Mutations in a Minibinder Directed at a Clostridial Flavodoxin

The target was a flavodoxin from Clostridia: MKKVSIIYWSNGGNVEIMANAIAEGASIGDVEVETKNVADSSLEDVLNSDAVAFGSPAMINDEIEEIDMKPFIESLKGIDINNKPLVLFGSCGWRETTFIDKWQEQMKEFGFNVIGKIVVRDSVEKKDIQRSKELGKLLAQV

The starting design was a three-helix minibinder: MTEFEKKLAAIVKDAIEENKGLPKDKIVEAAIKDLEAYVKKQNLTDEEKEIYEKNKTFLEGQYEFFKNQ

Predicted starting complex, target first:
Amino acid sequence: MKKVSIIYWSNGGNVEIMANAIAEGASIGDVEVETKNVADSSLEDVLNSDAVAFGSPAMINDEIEEIDMKPFIESLKGIDINNKPLVLFGSCGWRETTFIDKWQEQMKEFGFNVIGKIVVRDSVEKKDIQRSKELGKLLAQV
Amino acid sequence: MTEFEKKLAAIVKDAIEENKGLPKDKIVEAAIKDLEAYVKKQNLTDEEKEIYEKNKTFLEGQYEFFKNQ
Repeated sequence: MKKVSIIYWSNGGNVEIMANAIAEGASIGDVEVETKNVADSSLEDVLNSDAVAFGSPAMINDEIEEIDMKPFIESLKGIDINNKPLVLFGSCGWRETTFIDKWQEQMKEFGFNVIGKIVVRDSVEKKDIQRSKELGKLLAQV
Repeated sequence: MTEFEKKLAAIVKDAIEENKGLPKDKIVEAAIKDLEAYVKKQNLTDEEKEIYEKNKTFLEGQYEFFKNQ
């Protein structure tokens, strides 16, 4: 059975909404979908999944969340990722951001196959939910 | 990033490093306090006030998240 893990940091806002939409989109056929706060996640959640999604809001320095998410991501450096499919998702507040593009480059360097990304500015709209579901479906079909 | 945003980011980063080992909510609380202390000494433009308030609001949300874990 294919397993998809969605691992994110959120303070109950936009990133959590997107994670749930990705999970809904990935819940097709015999796909096991698991959605976890990064604090409850481990390296095994990544290694034992056929595809993963990572989510974080943009911090003040235009980087991913620094207390839980960043250390988790950094722990993947040097691990044999073997081109595992990955979707990145995030939110930003008040200004344009490049954090998702920087994050994508980092994940490519770690050996992931980044197959999609989405960033929502301000609030999640219907179009963002639909796009997030589409990304979830892509994860399930790899 | 503006120079003001870079300064706020550095303050937050330093607070996290200086307070490693404390509970996560206390680390975030220290970052909030350090930002407030810095801003008190400044004559902020309207744009800078907006940047500060947005980042303070985010940190307050982060604080509540870790406090309730």

The site consisted mostly of target loops, with W9 on a strand and D68 in a helix. It offered the aromatic rings of W9 and W94, the hydrophobic M59, I60 and I67, the acidic E65, E66 and D68, and the basic R95. The binder's third helix lay against target W9, while its first reached target I60 and N61. All structures and binding changes described here were computed, and none was measured in the laboratory. Each round added mutations to the running best, initially the starting design.

After the first round's I27V+I51L+Q62N, the binder was predicted to bind more loosely. Binder Q62 had rested against target W9 and hydrogen-bonded to target E65, whereas I27 and I51 had contributed little contact. Asparagine keeps the amide but may be too short to reach. The variant could not be placed reliably on the target, so its contacts were unknown.

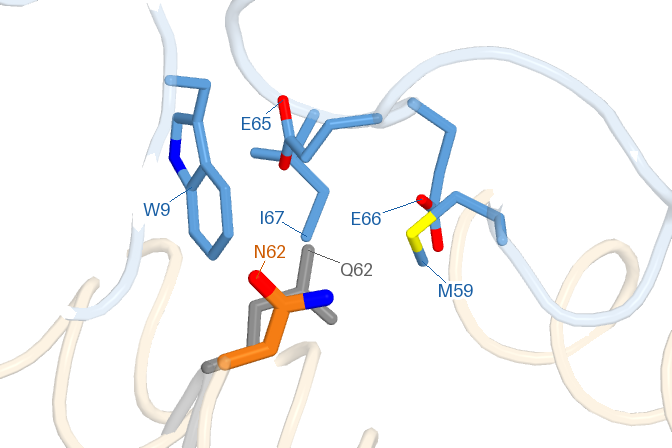
Q62N overlaid on the earlier pose near target W9 and E65, with the old side chain gray, the new one orange and target residues blue. These views use one predicted model apiece and draw its polar contacts as dashes; only those that persist from model to model count as bonds in the text.

Under Q62F+F65E, interaction with the target was predicted to be strongly disfavoured, and no dependable complex emerged. Phenylalanine at binder position 62 could not hydrogen-bond to target E65. Glutamate at binder position 65 put a charge where a ring had met target W9 and N11, close to an already acidic surface.

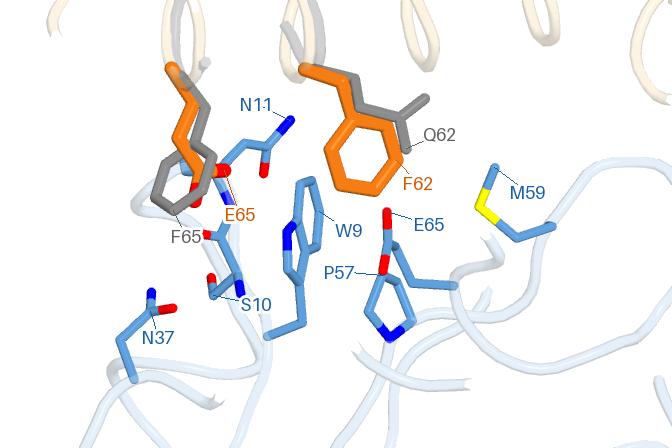
Q62F+F65E overlaid on the earlier pose near target W9, N11 and E65.

The computed effect of Q62I+Q69D was highly unfavourable for binding, with the pose again uncertain. Isoleucine removed the amide that had engaged target E65. Binder Q69 had only grazed target A39 and D68, but an aspartate there may have been repelled by the latter.

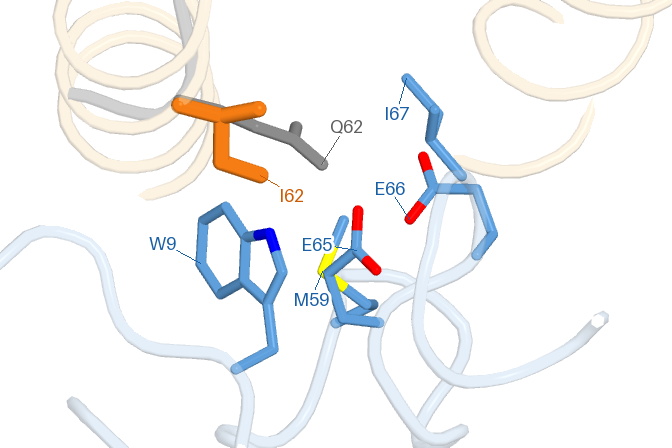
Q62I overlaid on the earlier pose near target W9 and E65.

After A9V+K24R+F65L, the predicted affinity was much lower. Binder A9 had touched target I60 and N61, K24 had formed a salt bridge with target D68, and F65 had lain against target W9 and N11. These mutations preserved charge or hydrophobic character, and without a trustworthy pose the loss had no evident explanation.

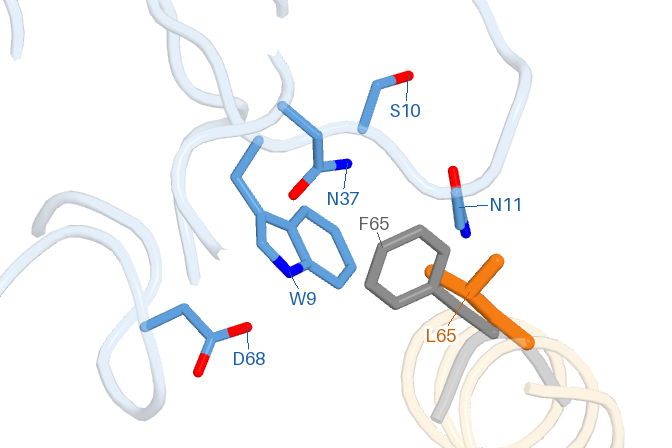
F65L overlaid on the earlier pose near target W9 and N11.

In the F58D+F65W variant, the binder's modelled hold was far weaker and its placement unresolved. Binder F58 had covered target W9, P57 and M59, a nonpolar patch where burying aspartate would probably be costly. The larger ring at binder position 65 may also have been hard to accommodate.

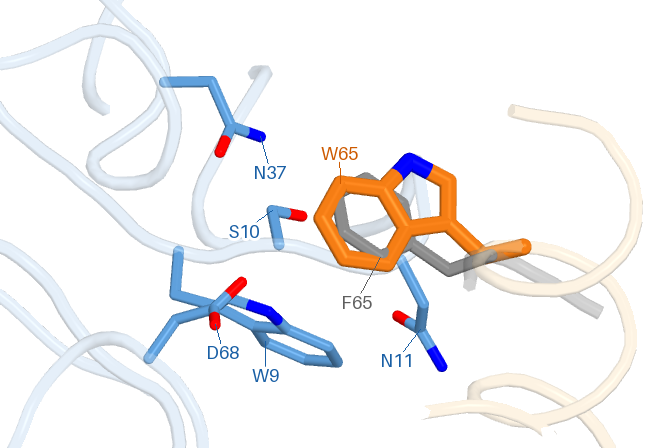
F65W overlaid on the earlier pose near target W9 and N11.

After V12A+F66Q, the binder was expected to bind much more loosely, and no clear binding mode remained. Binder V12 had only brushed target E66, but F66 had spanned target W9, I67 and D68. Exchanging that broad ring for a flexible polar chain was the more obvious suspect.

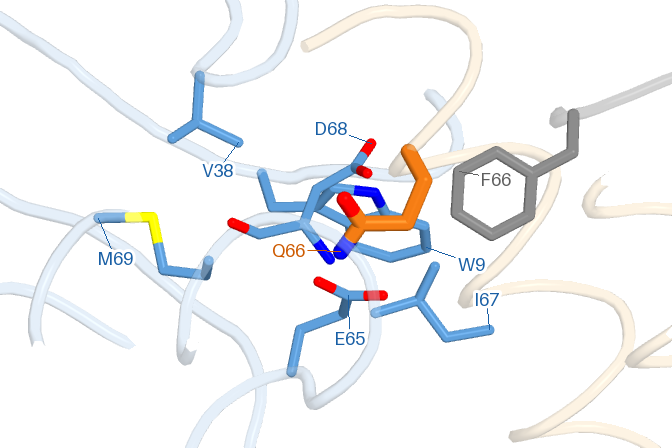
F66Q overlaid on the earlier pose near target W9, I67 and D68.

Under K24L+Q62Y, the predicted interaction was heavily disfavoured, with no reliable pose. Leucine could not maintain binder K24's salt bridge to target D68. Tyrosine can donate a hydrogen bond, but its rigid ring would hold the donor differently from the glutamine that had reached target E65.

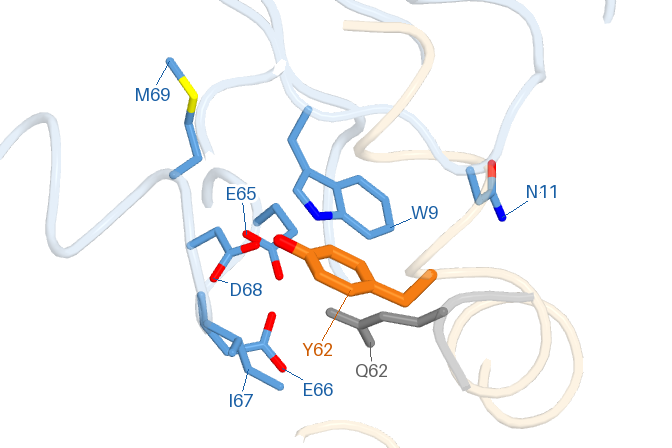
Q62Y overlaid on the earlier pose near target W9 and E65.

The predicted effect of L22A+N55I was very unfavourable. Binder L22 had no consistent target contact, and N55 had rested on target I60, seemingly a suitable partner for isoleucine. The variant's position was uncertain, and the earlier contacts did not explain the result.

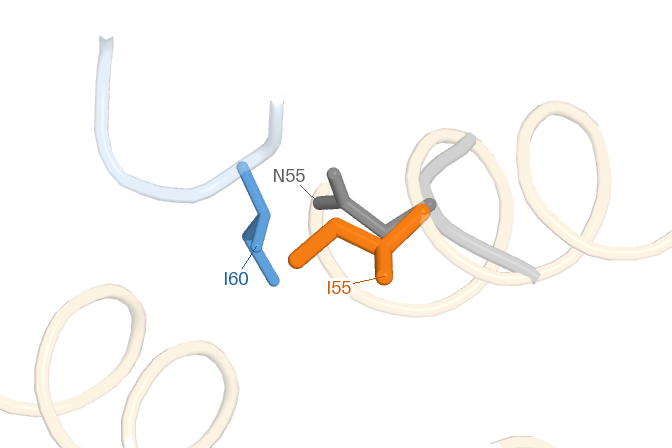
N55I overlaid on the earlier pose beside target I60.

After K54R+F58E, the computed affinity was lower and the complex poorly defined. Arginine retained the charge of binder K54, which had lain along target W94. Glutamate, like aspartate before it, brought an acid to the nonpolar patch around target M59, a plausible cause of the decline.

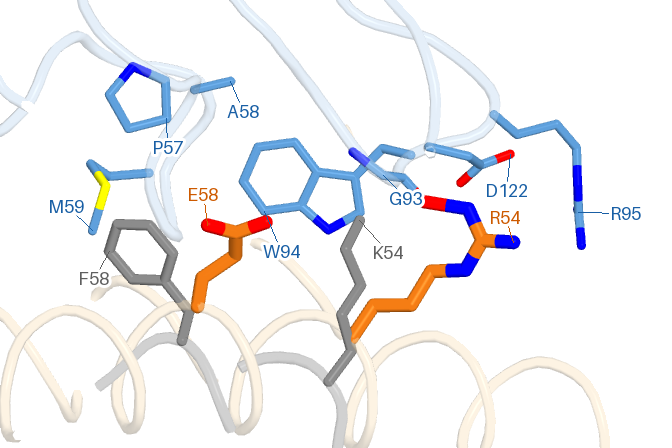
K54R+F58E with target P57, M59 and W94.

In the I16R+E47M variant, the predicted hold was much weaker. Binder I16 had leaned on target E66, while E47 had made no regular contact. Arginine might have paired with that target glutamate, but no credible pose supported this, and losing a hydrophobic side chain may have unsettled the binder's own packing.

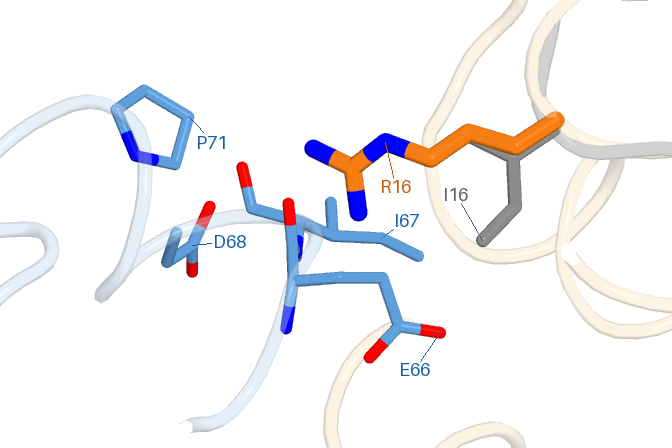
I16R overlaid on the earlier pose near target E66 and I67.

After A9V+F65Y+F66Y, the binder was predicted to bind much more tightly, and this variant became the running best. Binder Y66 kept the packing against target W9, I67 and D68 and added hydrogen bonds to target W9, E65 and D68. Binder Y65 added target S10 to its neighbours, while V9 touched target N61 but no longer I60. A ring tipped with a hydroxyl appeared well suited to this junction of aromatic and acidic residues, although the three mutations were not tested separately.

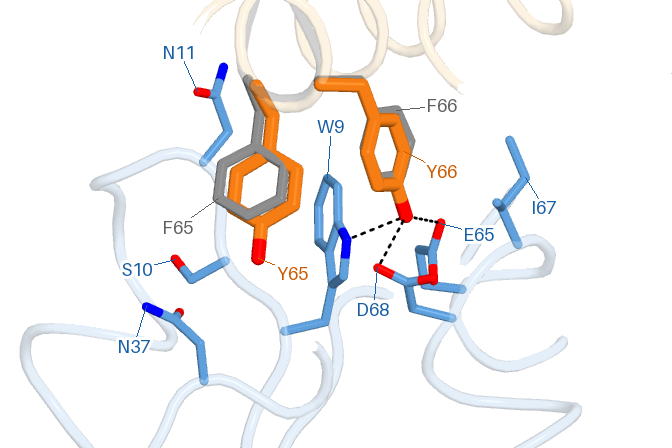
F65Y+F66Y with target W9, S10, N11, E65 and D68.

Under K54E+N55I, the modelled interaction was disfavoured. In the running best, binder K54 had hydrogen-bonded to the backbone of target G93. Glutamate exchanged this for a bond to target W94 and still packed against that ring, while binder I55 touched target I60 as asparagine had. With so little contact lost, the cause may have been the extra negative charge facing an acidic target.

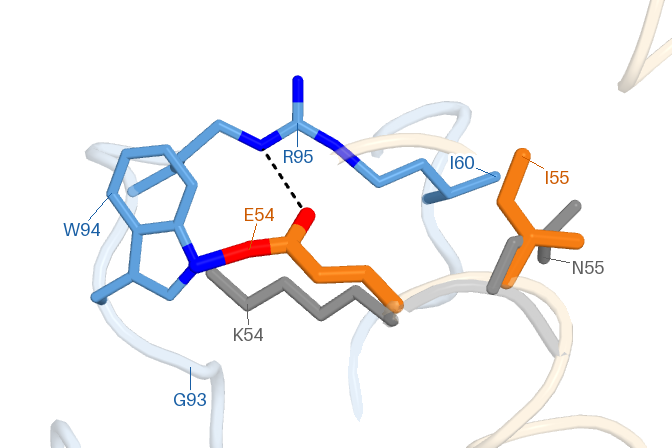
K54E+N55I with target I60, G93 and W94.

The computed effect of M1F+Y65L+Y66F was strongly unfavourable. Binder F66 still packed against target W9, I67 and D68, but the tyrosine's hydrogen bonds were gone. Binder L65 touched only target W9, and K54 lost its bond to target G93. Binder F1 extended beyond target N61 to D62 and R95 without compensating. The result was consistent with an important hydroxyl at binder position 66, though it did not isolate it.

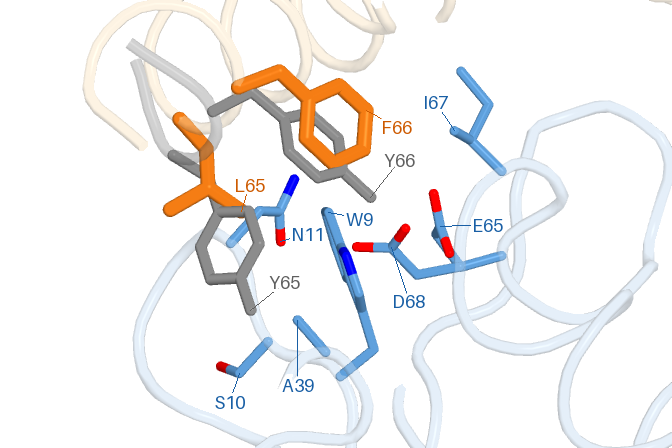
Y65L+Y66F with target W9, N11, E65 and D68.

After K24Y+Y65W+Y66D, the predicted affinity was far lower, and the binder had no settled placement. The mutations removed binder K24's charge, enlarged the ring beside target N11 and replaced binder Y66 with an acid facing target E65 and D68. Charge repulsion and lost packing probably both contributed.

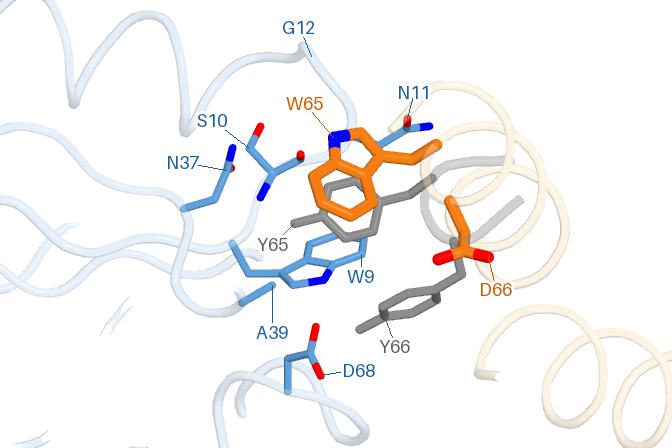
Y65W+Y66D overlaid on the earlier pose near target W9, N11 and D68.

In the E5Y+Y66L+Q69L variant, the computed hold was much weaker and the pose unreliable. Binder E5 had formed a salt bridge with target R95, which tyrosine could not reproduce. Leucine at binder position 66 offered neither ring nor hydroxyl, while Q69 had been only a marginal contact.

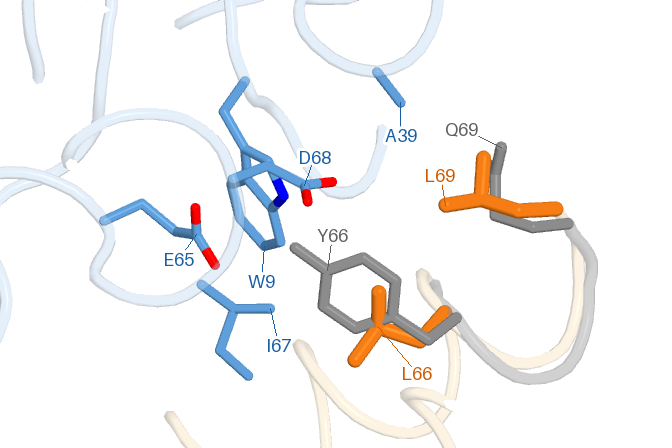
Y66L+Q69L overlaid on the earlier pose near target W9, A39 and D68.

After K54H+F58L, the binder was expected to bind more tightly, and both mutations were carried forward. Binder H54 stayed against target W94 but gave up the bond to G93, and L58 kept target M59 but not P57. Elsewhere, binder V12 gained target I60 and Q62 gained target M59, while M1 left target N61. The smaller, still hydrophobic leucine may have let the helices settle more closely around target M59 and I60.

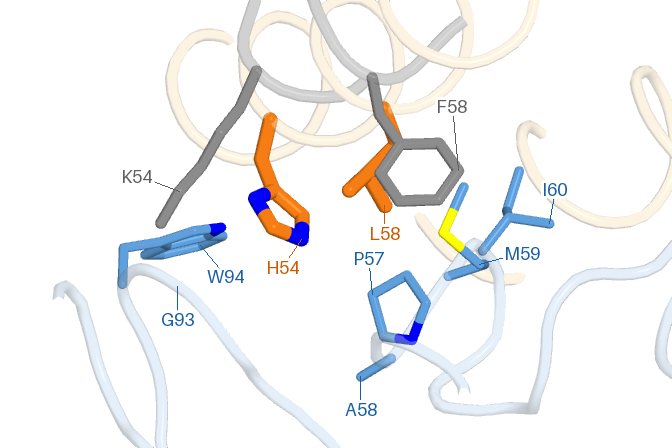
K54H+F58L with target P57, M59, I60 and W94.

Under E50Q+Y66I+Q69W, the predicted interaction was sharply disfavoured, with no convincing complex. Binder E50 had scarcely reached target W94, and Q69 had no lasting contact. The likeliest cause was therefore isoleucine's inability to replace binder Y66's ring and hydrogen bonds.

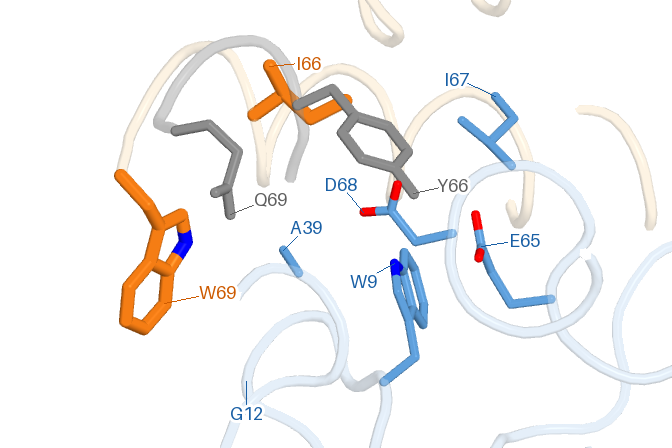
Y66I+Q69W overlaid on the earlier pose near target W9, E65 and D68.

The predicted effect of I16L+Y65A was favourable, and the pair joined the running best. Binder L16 lay against target E66 as isoleucine had. Binder A65 lost target S10 but still touched W9 and N11, and H54 gained contact with target R95. A ring at binder position 65 was thus dispensable in this background, although the contacts did not show which mutation produced the gain.

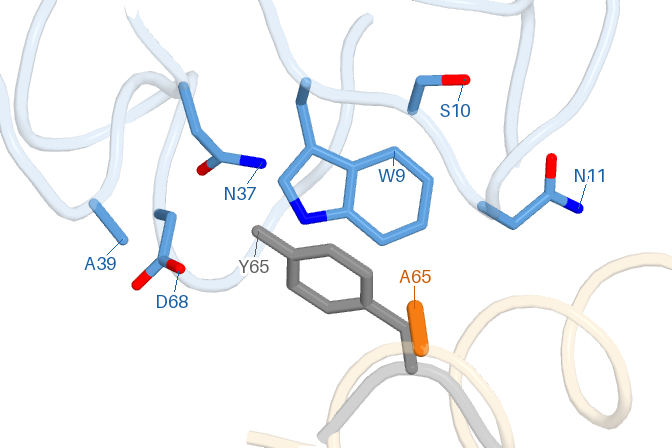
Y65A with target W9, S10 and N11.

After V12G+K13S+K24W, the computed affinity was much lower and the placement doubtful. Glycine removed binder V12's side chain from target I60 and may have loosened the helix. Tryptophan could not preserve binder K24's salt bridge to target D68, while K13 had been peripheral.

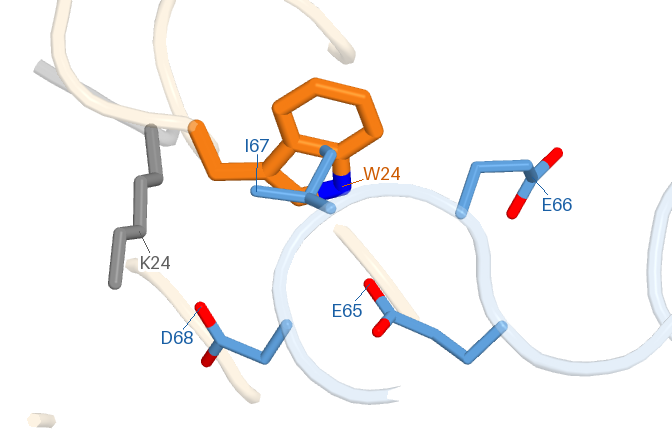
K24W overlaid on the earlier pose near target I67 and D68.

The best design overall carried A9V+I16L+K54H+F58L+F65A+F66Y. Its interface was modelled with confidence, and it was predicted to bind far better than the starting design: MTEFEKKLVAIVKDALEENKGLPKDKIVEAAIKDLEAYVKKQNLTDEEKEIYEHNKTLLEGQYEAYKNQ

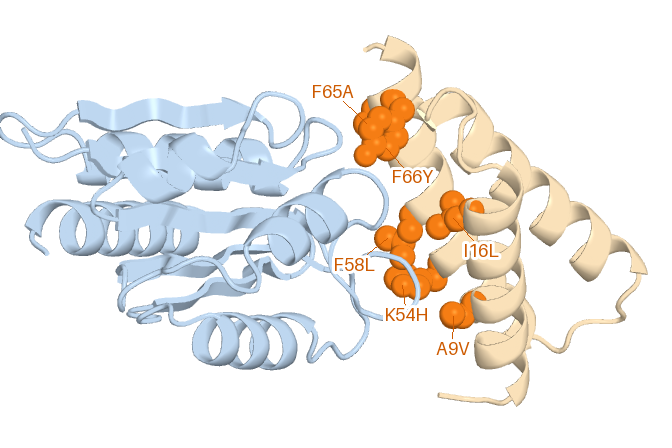
The final complex, with the target pale blue, the binder pale orange and side chains that differ from the start shown as orange spheres.

Because mutations always came in groups, the preferences of individual positions remained inferences. Most consistently, the predictions favoured tyrosine at binder position 66, packed against target W9 and I67 and hydrogen-bonded to target W9, E65 and D68. They also favoured glutamine at binder position 62, which finally bonded to target E65 and E66. Salt bridges from binder K24 to target D68 and from binder E5 to target R95 flanked this centre, and every variant that altered either residue fared worse.

Elsewhere the predictions favoured moderate hydrophobic side chains, with binder L58 on target M59, V9 and V12 on target I60, and L16 against target E66. Binder N55 also met target I60 and H54 ended against target R95, while alanine sufficed at binder position 65 beside target W9 and N11. The changes to avoid, on this computed evidence, were acids at binder positions 54, 58, 65 and 66, tryptophan or leucine at 65, isoleucine at 55, and any loss of the glutamine at 62 or the tyrosine at 66.